Side-chain requirements for a nanobody against the enamine deaminase RidA

A protein surface that mixes charged and nonpolar groups poses a double problem: a binder must cover the hydrocarbon while compensating the polar groups for the water it displaces. The site considered here, on the enamine deaminase RidA from the Bacteroidota/Chlorobiota group, was such a surface, made up of helices and neighbouring loops. All structures and binding effects described below were predicted by computation, not measured in the laboratory.

The target sequence was: MRIIQTENMLAPNGHYSQCIEHNGILYLSGQLPIDPQTKTIPRTISEQTILVLKNIASILHEAGSDKNNVLQGRIYIPSIKLWDEVNTVYSKFFGTHQPVRCIIPTNELHYGALIEIEVTAILKP

The starting nanobody, a VHH of 115 residues, was: QLQLVESGGGLVQAGGSMRLSCAASRNTDAYEVGWHRQAPGKQRELVAKIDFLEPDYADSVKGRFTISRDNTKNTVYLQMNSLKVEDTAVYYCAAIDFSASKLYWGQGTQVTVSS

Structure prediction before any mutation:
Amino acid sequence: MRIIQTENMLAPNGHYSQCIEHNGILYLSGQLPIDPQTKTIPRTISEQTILVLKNIASILHEAGSDKNNVLQGRIYIPSIKLWDEVNTVYSKFFGTHQPVRCIIPTNELHYGALIEIEVTAILKP
Amino acid sequence: QLQLVESGGGLVQAGGSMRLSCAASRNTDAYEVGWHRQAPGKQRELVAKIDFLEPDYADSVKGRFTISRDNTKNTVYLQMNSLKVEDTAVYYCAAIDFSASKLYWGQGTQVTVSS
């Protein structure tokens, strides 16, 4: 078991790891749309989705993976009405790669965020 | 460390076309990659940039230049059409990681547009 923490991303602020690798599988903690430099959250759902996916891409890259090696995505949104705007960005990010996916309507997310995404991936071969 | 190597520059007649290549030492999926240029006696300016969204261009090159990425070759391209003498410059590939903490530059490739 290997704990992975990128230097360029926010350190965990709580009892969790940013990423754990075990047997070539990467378990990423849920990512919130927090800018790692300014520590702010963008106003719109589209901007938040972009930032979450960029944060995920950065963690995957540092861990020795990439977006094409994502197996599963879990998308947490406080209202299913946000899905169409989320999906526009999400589909552009993954392109032709289609991880398995679950969309989970929730109650309020931390810090008033409109989206959180959790991914499981594999190391690049 | 990310290394960037530009190629494809040279001499071209006005109205002609040229394609620049930027070969990266690793996958650029977690980077914004762009082209900058510096004409003699001028400051370096952004020409075009790309991540996973729509590309962005300087006004002076819109409709003439196209940036694209081939992730299978770790390469970013700049297709330059309808070249003008004022496009004469050293063109630099640049990449910034998505956390905006590190900026990487290539060594540049000369583009000279003759009338």

Residues were numbered sequentially along each chain, without an antibody numbering scheme. Each step mutated one of the binder's complementarity-determining regions (CDRs) in the current lead, the best design up to that point, and was judged against that lead.

The first step, D29W, replaced a CDR1 aspartate that lay against target K67 and near the like charge of target D66. Our model estimated that it diminished binding, and the starting design was kept. The variant could not be placed reliably on the target, so its contacts offered no explanation.

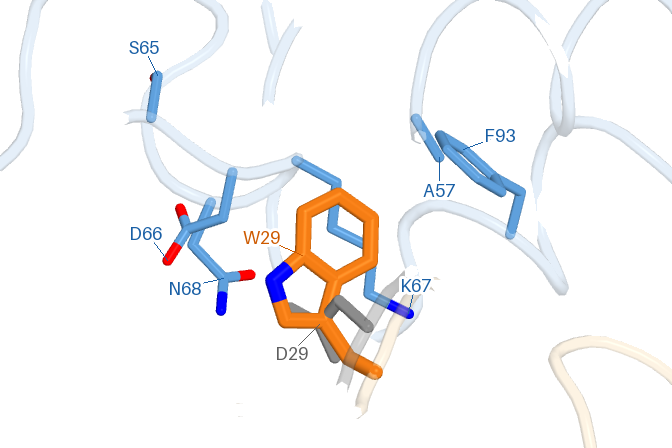
D29W is overlaid on the earlier design's pose near target D66, K67 and F93, with the old side chain in gray, the new one in orange and target residues in blue. These views use one predicted model apiece and draw its polar contacts as dashes; the description keeps to bonds found in a majority of the models.

In CDR3, D97E lengthened an aspartate that was hydrogen-bonded to target N8. The mutation raised predicted affinity and was carried forward. The glutamate only grazed N8, while binder A100 came to rest against that residue. A small adjustment of the loop may have helped, although these contacts did not clearly account for the gain.

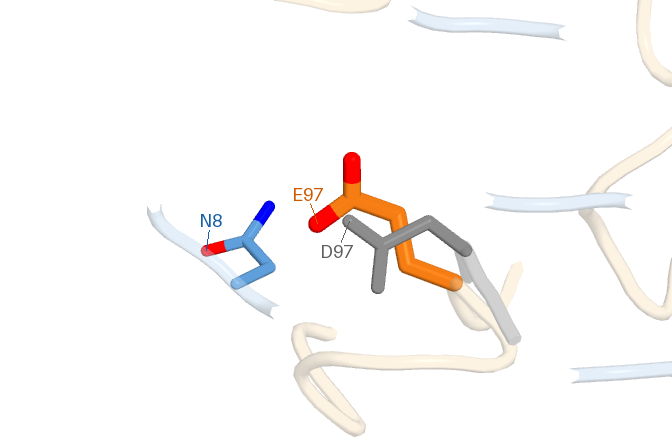
D97E is shown beside target N8.

F52L altered a CDR2 phenylalanine that sat against target I50, K54 and F93. The modelled affinity trailed that of the current lead, so F52 stayed. The leucine touched target L53, K54 and F93 but lost I50, and the binder's own L53 gained contact with target K92. The smaller side chain probably filled this patch less well than a flat ring.

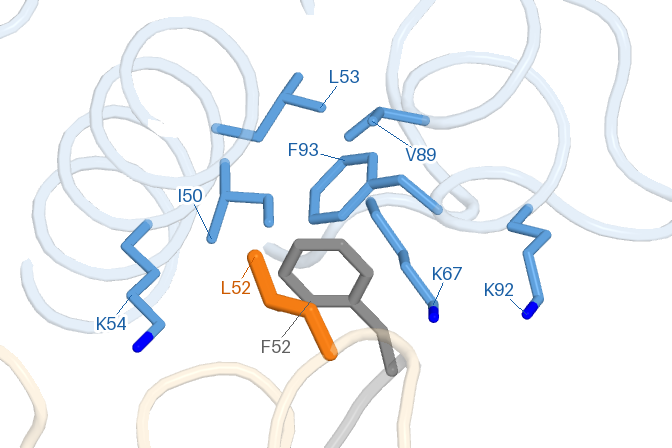
F52L is shown among target I50, L53, K54 and F93.

A30T enlarged a CDR1 alanine that rested on target A57 and H61. Our model estimated that it sharply diminished binding, and alanine was retained. No dependable binding geometry emerged, but a branched side chain may have been too bulky for so close an approach to the helix.

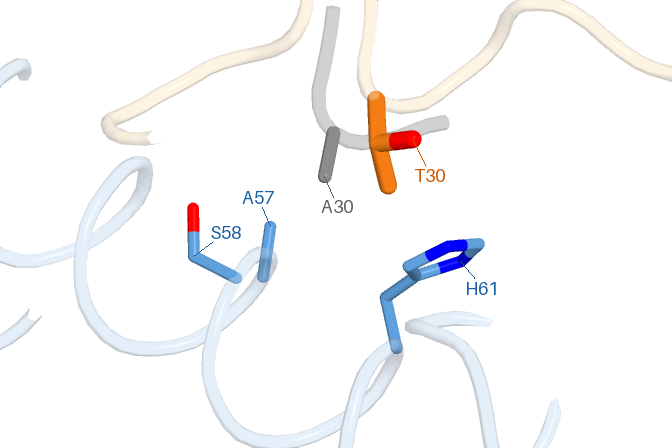
A30T is shown with target A57, S58 and H61.

D29W was then made in the lead carrying E97, where D29 still lay near the negative charge of target D66. The mutation greatly boosted predicted affinity, and this variant became the current lead. The tryptophan lay against target A57, L60, H61, D66, K67 and F93 and formed a hydrogen bond to H61. Elsewhere, binder E97 gained hydrogen bonds to target N8 and S58 and contact with E62, while binder S99 lost contact with N8. The indole plausibly replaced charge repulsion with broad packing. Because the same mutation had been unfavourable alongside D97, its benefit appeared to depend on the residue at binder position 97.

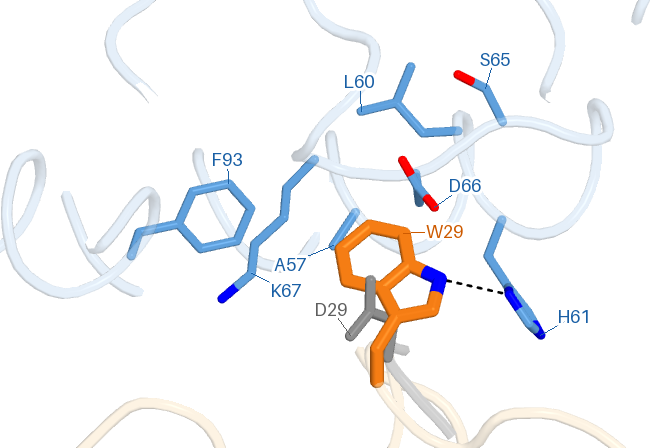
D29W is shown among target A57, L60, H61, D66, K67 and F93.

D51Y removed the CDR2 carboxylate that formed a salt bridge with target K54. The computed affinity fell far below that of the current lead, and the mutation was dropped. The variant's position was uncertain, but a neutral tyrosine could not have preserved the ion pair.

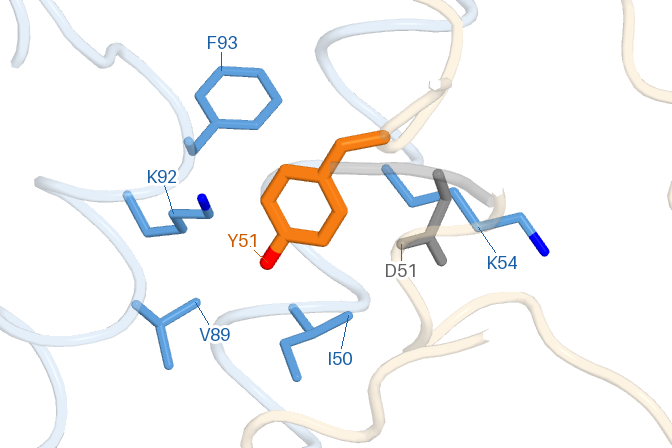
D51Y is shown near target I50, K54 and F93.

W29Q exchanged the indole spanning target A57, L60, H61 and their neighbours for an amide. Our model estimated a large loss of binding, so W29 remained. No convincing complex was obtained. Glutamine could in principle donate a hydrogen bond, but presumably offered too little nonpolar surface.

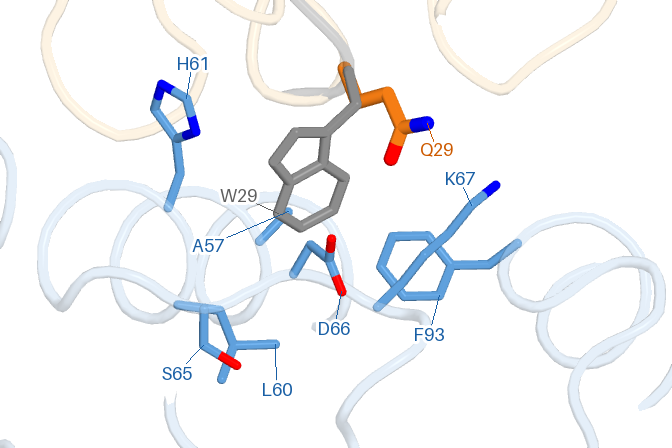
W29Q is overlaid on the earlier pose near target A57, L60, H61 and F93.

R26T shortened a CDR1 arginine that lay along target H61, hydrogen-bonded to it and formed a salt bridge with target E62. The mutation severely compromised predicted affinity and was set aside. The binding mode was unresolved, though threonine lacked both the reach and the charge that those interactions seemed to require.

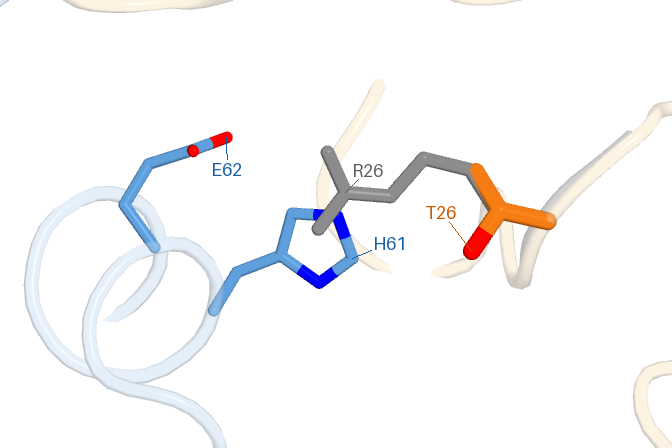
R26T is overlaid on the earlier pose beside target H61 and E62.

Y31R replaced another CDR1 neighbour of target H61, a tyrosine that leaned on the histidine. The expected affinity trailed that of the current lead by a wide margin, and Y31 was kept. The model settled on no clear arrangement. A flexible cation may have been a poor substitute for an aromatic face, even with target E62 nearby.

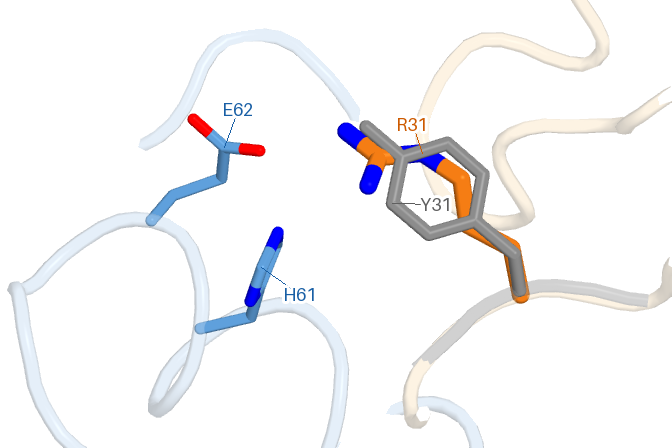
Y31R is overlaid on the earlier pose with target H61 and E62.

F52Y added a hydroxyl to the ring that, in this lead, contacted target I50, K54, V89 and F93. Our model estimated that it greatly weakened binding, and it was not retained. With no trustworthy structure, one possible explanation was that the hydroxyl crowded a largely nonpolar patch or was buried there without a partner.

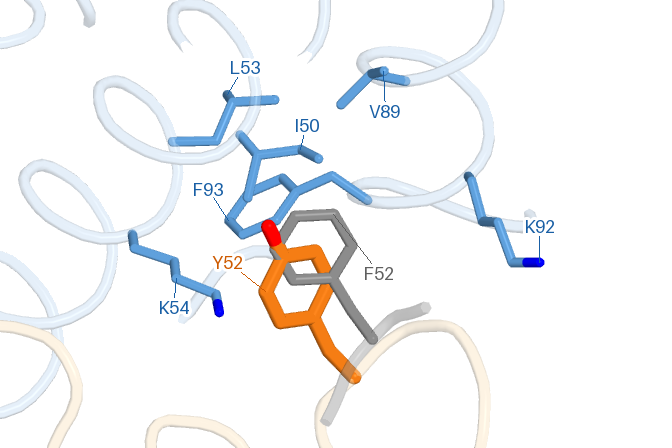
F52Y is overlaid on the earlier pose among target I50, K54, V89 and F93.

A30Y put an aromatic ring where the alanine methyl met target A57 and H61. The mutation strongly reduced modelled affinity and was discarded. Although the variant could not be positioned with confidence, the result agreed with A30T in suggesting that there was little spare room.

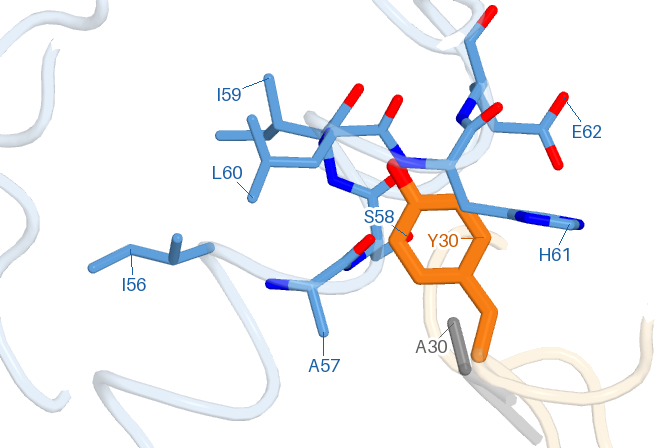
A30Y is overlaid on the earlier pose near target A57, S58 and H61.

L53I changed the branching of the binder's CDR2 leucine, which touched target I50. The predicted affinity lay far below that of the current lead, so leucine stayed. No reliable contacts were available to explain so large an effect from an isomer, though branching next to the backbone may have disturbed the loop.

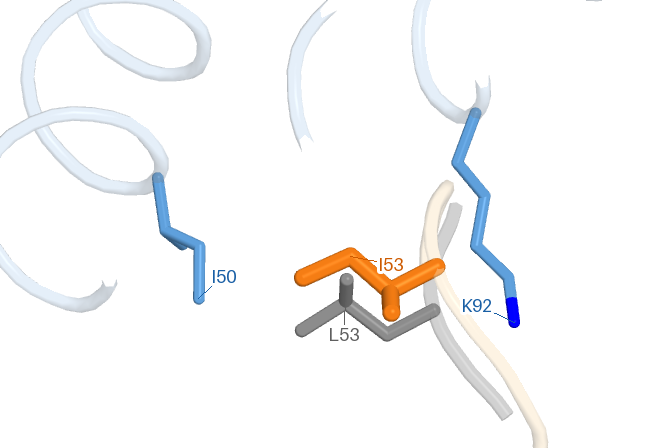
Binder L53I is overlaid on the earlier pose beside target I50 and K92.

R26N substituted an amide for the arginine that engaged target H61 and E62. Our model estimated a steep decline in binding, and R26 was kept. The complex was again poorly defined. Like threonine, asparagine was short and neutral, which suggested that polarity alone was insufficient here.

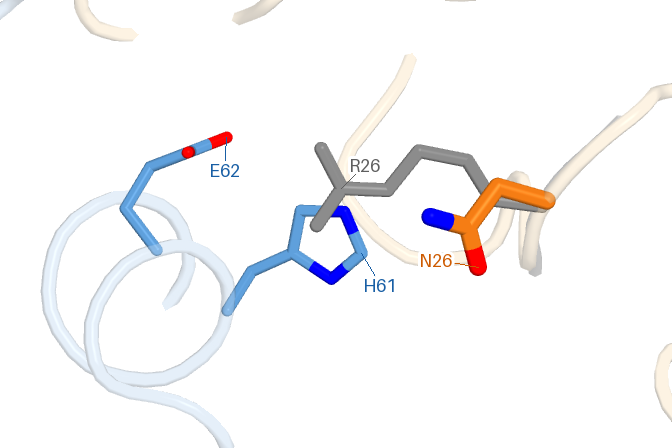
R26N is overlaid on the earlier pose beside target H61 and E62.

D51N neutralised the aspartate paired with target K54 while nearly preserving its shape. The mutation heavily compromised computed affinity and was rejected. It gave no secure orientation, but taken with D51Y it pointed to negative charge as the important property at this position.

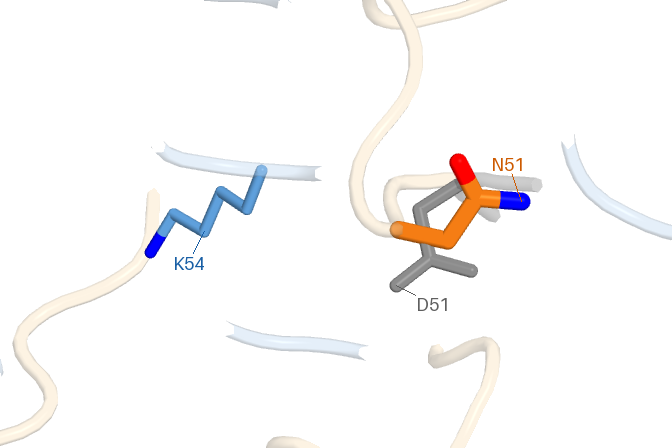
D51N is shown beside target K54.

In CDR3, S99N enlarged a serine that touched target P36, hydrogen-bonded to target N55 and made a backbone hydrogen bond with target Q37. The modelled affinity fell far short of the current lead's, and serine was retained. The new contacts could not be established, but the larger amide may not have fitted this compact polar arrangement.

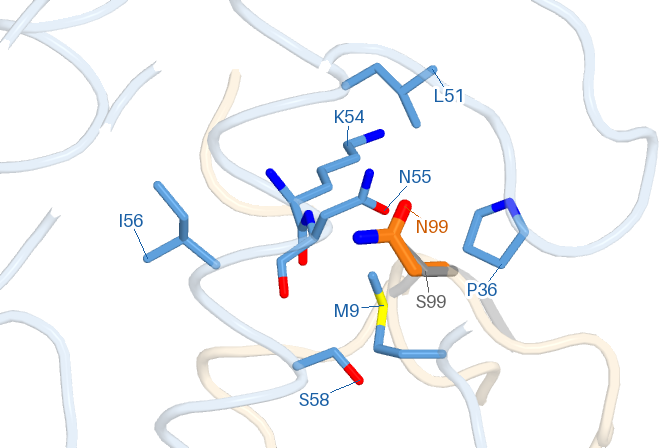
S99N is overlaid on the earlier pose near target P36, K54 and N55.

W29H placed a smaller ring where tryptophan covered the patch around target L60, H61 and F93. Our model estimated that it greatly diminished binding, and the lead was unchanged. The variant's placement was doubtful. Together with W29Q, it suggested that hydrogen-bonding ability could not replace the breadth of the indole.

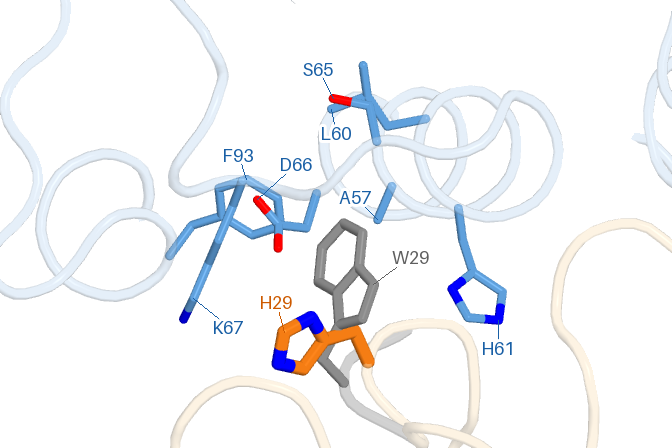
W29H is overlaid on the earlier pose among target L60, H61, K67 and F93.

L53V shortened the binder leucine resting on target I50. The mutation sharply lowered predicted affinity and was not carried forward. No well-defined complex resulted. Valine shared isoleucine's branching at the beta carbon, so both outcomes were consistent with a need for leucine's particular shape.

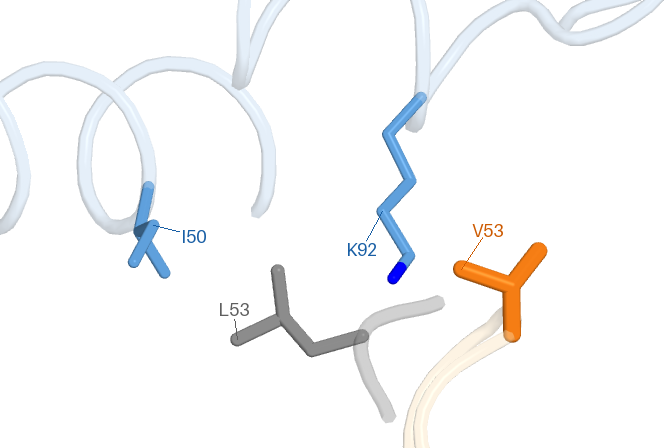
Binder L53V is overlaid on the earlier pose beside target I50 and K92.

F98N replaced a CDR3 phenylalanine that lay across target K54 and A57 and made a backbone hydrogen bond with target S58. The expected affinity was far lower than that of the current lead, and F98 remained. The geometry was uncertain, but a small amide probably could not cover the alanine and the hydrocarbon stem of the lysine.

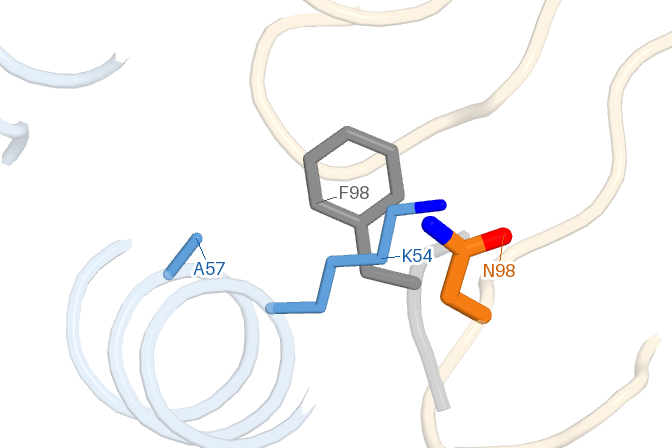
F98N is overlaid on the earlier pose with target K54 and A57.

E97Q neutralised the glutamate that hydrogen-bonded to target N8 and S58 and sat against the like-charged target E62. Our model estimated that it boosted binding, and the variant became the current lead. Glutamine lost the bond to N8, kept the bond to S58 and the contact with E62, and added a hydrogen bond to E62. The amide probably turned a repulsion into an attraction with little change in shape.

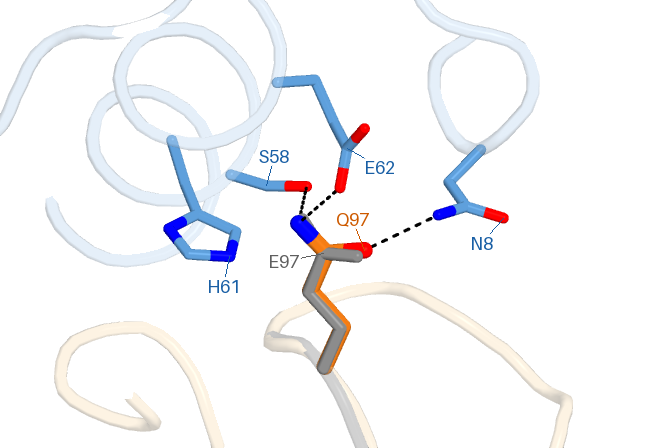
E97Q is shown with target N8, S58, H61 and E62.

The best design overall was therefore D29W+D97Q relative to the start, with position 97 having passed through glutamate. It was predicted to bind far better than the starting nanobody, and its interface was modelled with confidence.

Its sequence was: QLQLVESGGGLVQAGGSMRLSCAASRNTWAYEVGWHRQAPGKQRELVAKIDFLEPDYADSVKGRFTISRDNTKNTVYLQMNSLKVEDTAVYYCAAIQFSASKLYWGQGTQVTVSS

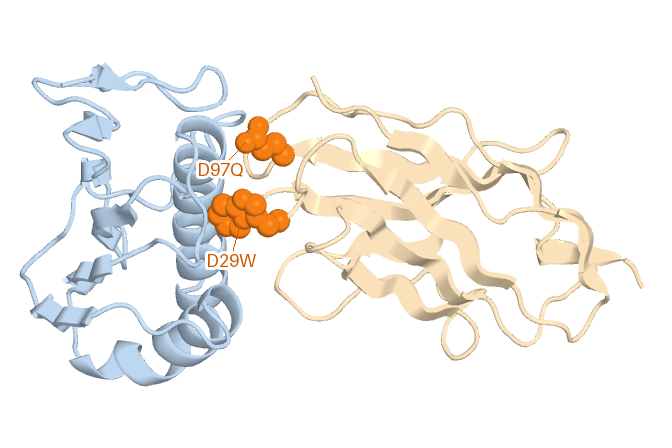
The whole final complex is shown with the target in pale blue, the binder in pale orange and the side chains that differ from the start as orange spheres.

Taken together, the predictions favoured a CDR1 built around target H61: a long cation at binder position 26 that also reached target E62, tryptophan at 29, a small alanine at 30 and an aromatic ring at 31. Tryptophan was favourable alongside E97 and was retained with Q97, but was unfavourable alongside D97. In CDR2 they favoured a carboxylate at 51 for target K54, with phenylalanine at 52 and leucine at 53 against the nonpolar surface around target I50. Binder E54 also paired with target K92, although that position was never varied. In CDR3 they favoured a neutral amide at 97 for target S58 and E62, phenylalanine at 98 and a small hydroxyl-bearing residue at 99. The changes to avoid, by the same predictions, were added bulk at binder positions 30 and 99, smaller polar residues at 29 and 98, loss of charge at 26 and 51, arginine at 31, leucine or tyrosine at 52, and beta branching at 53.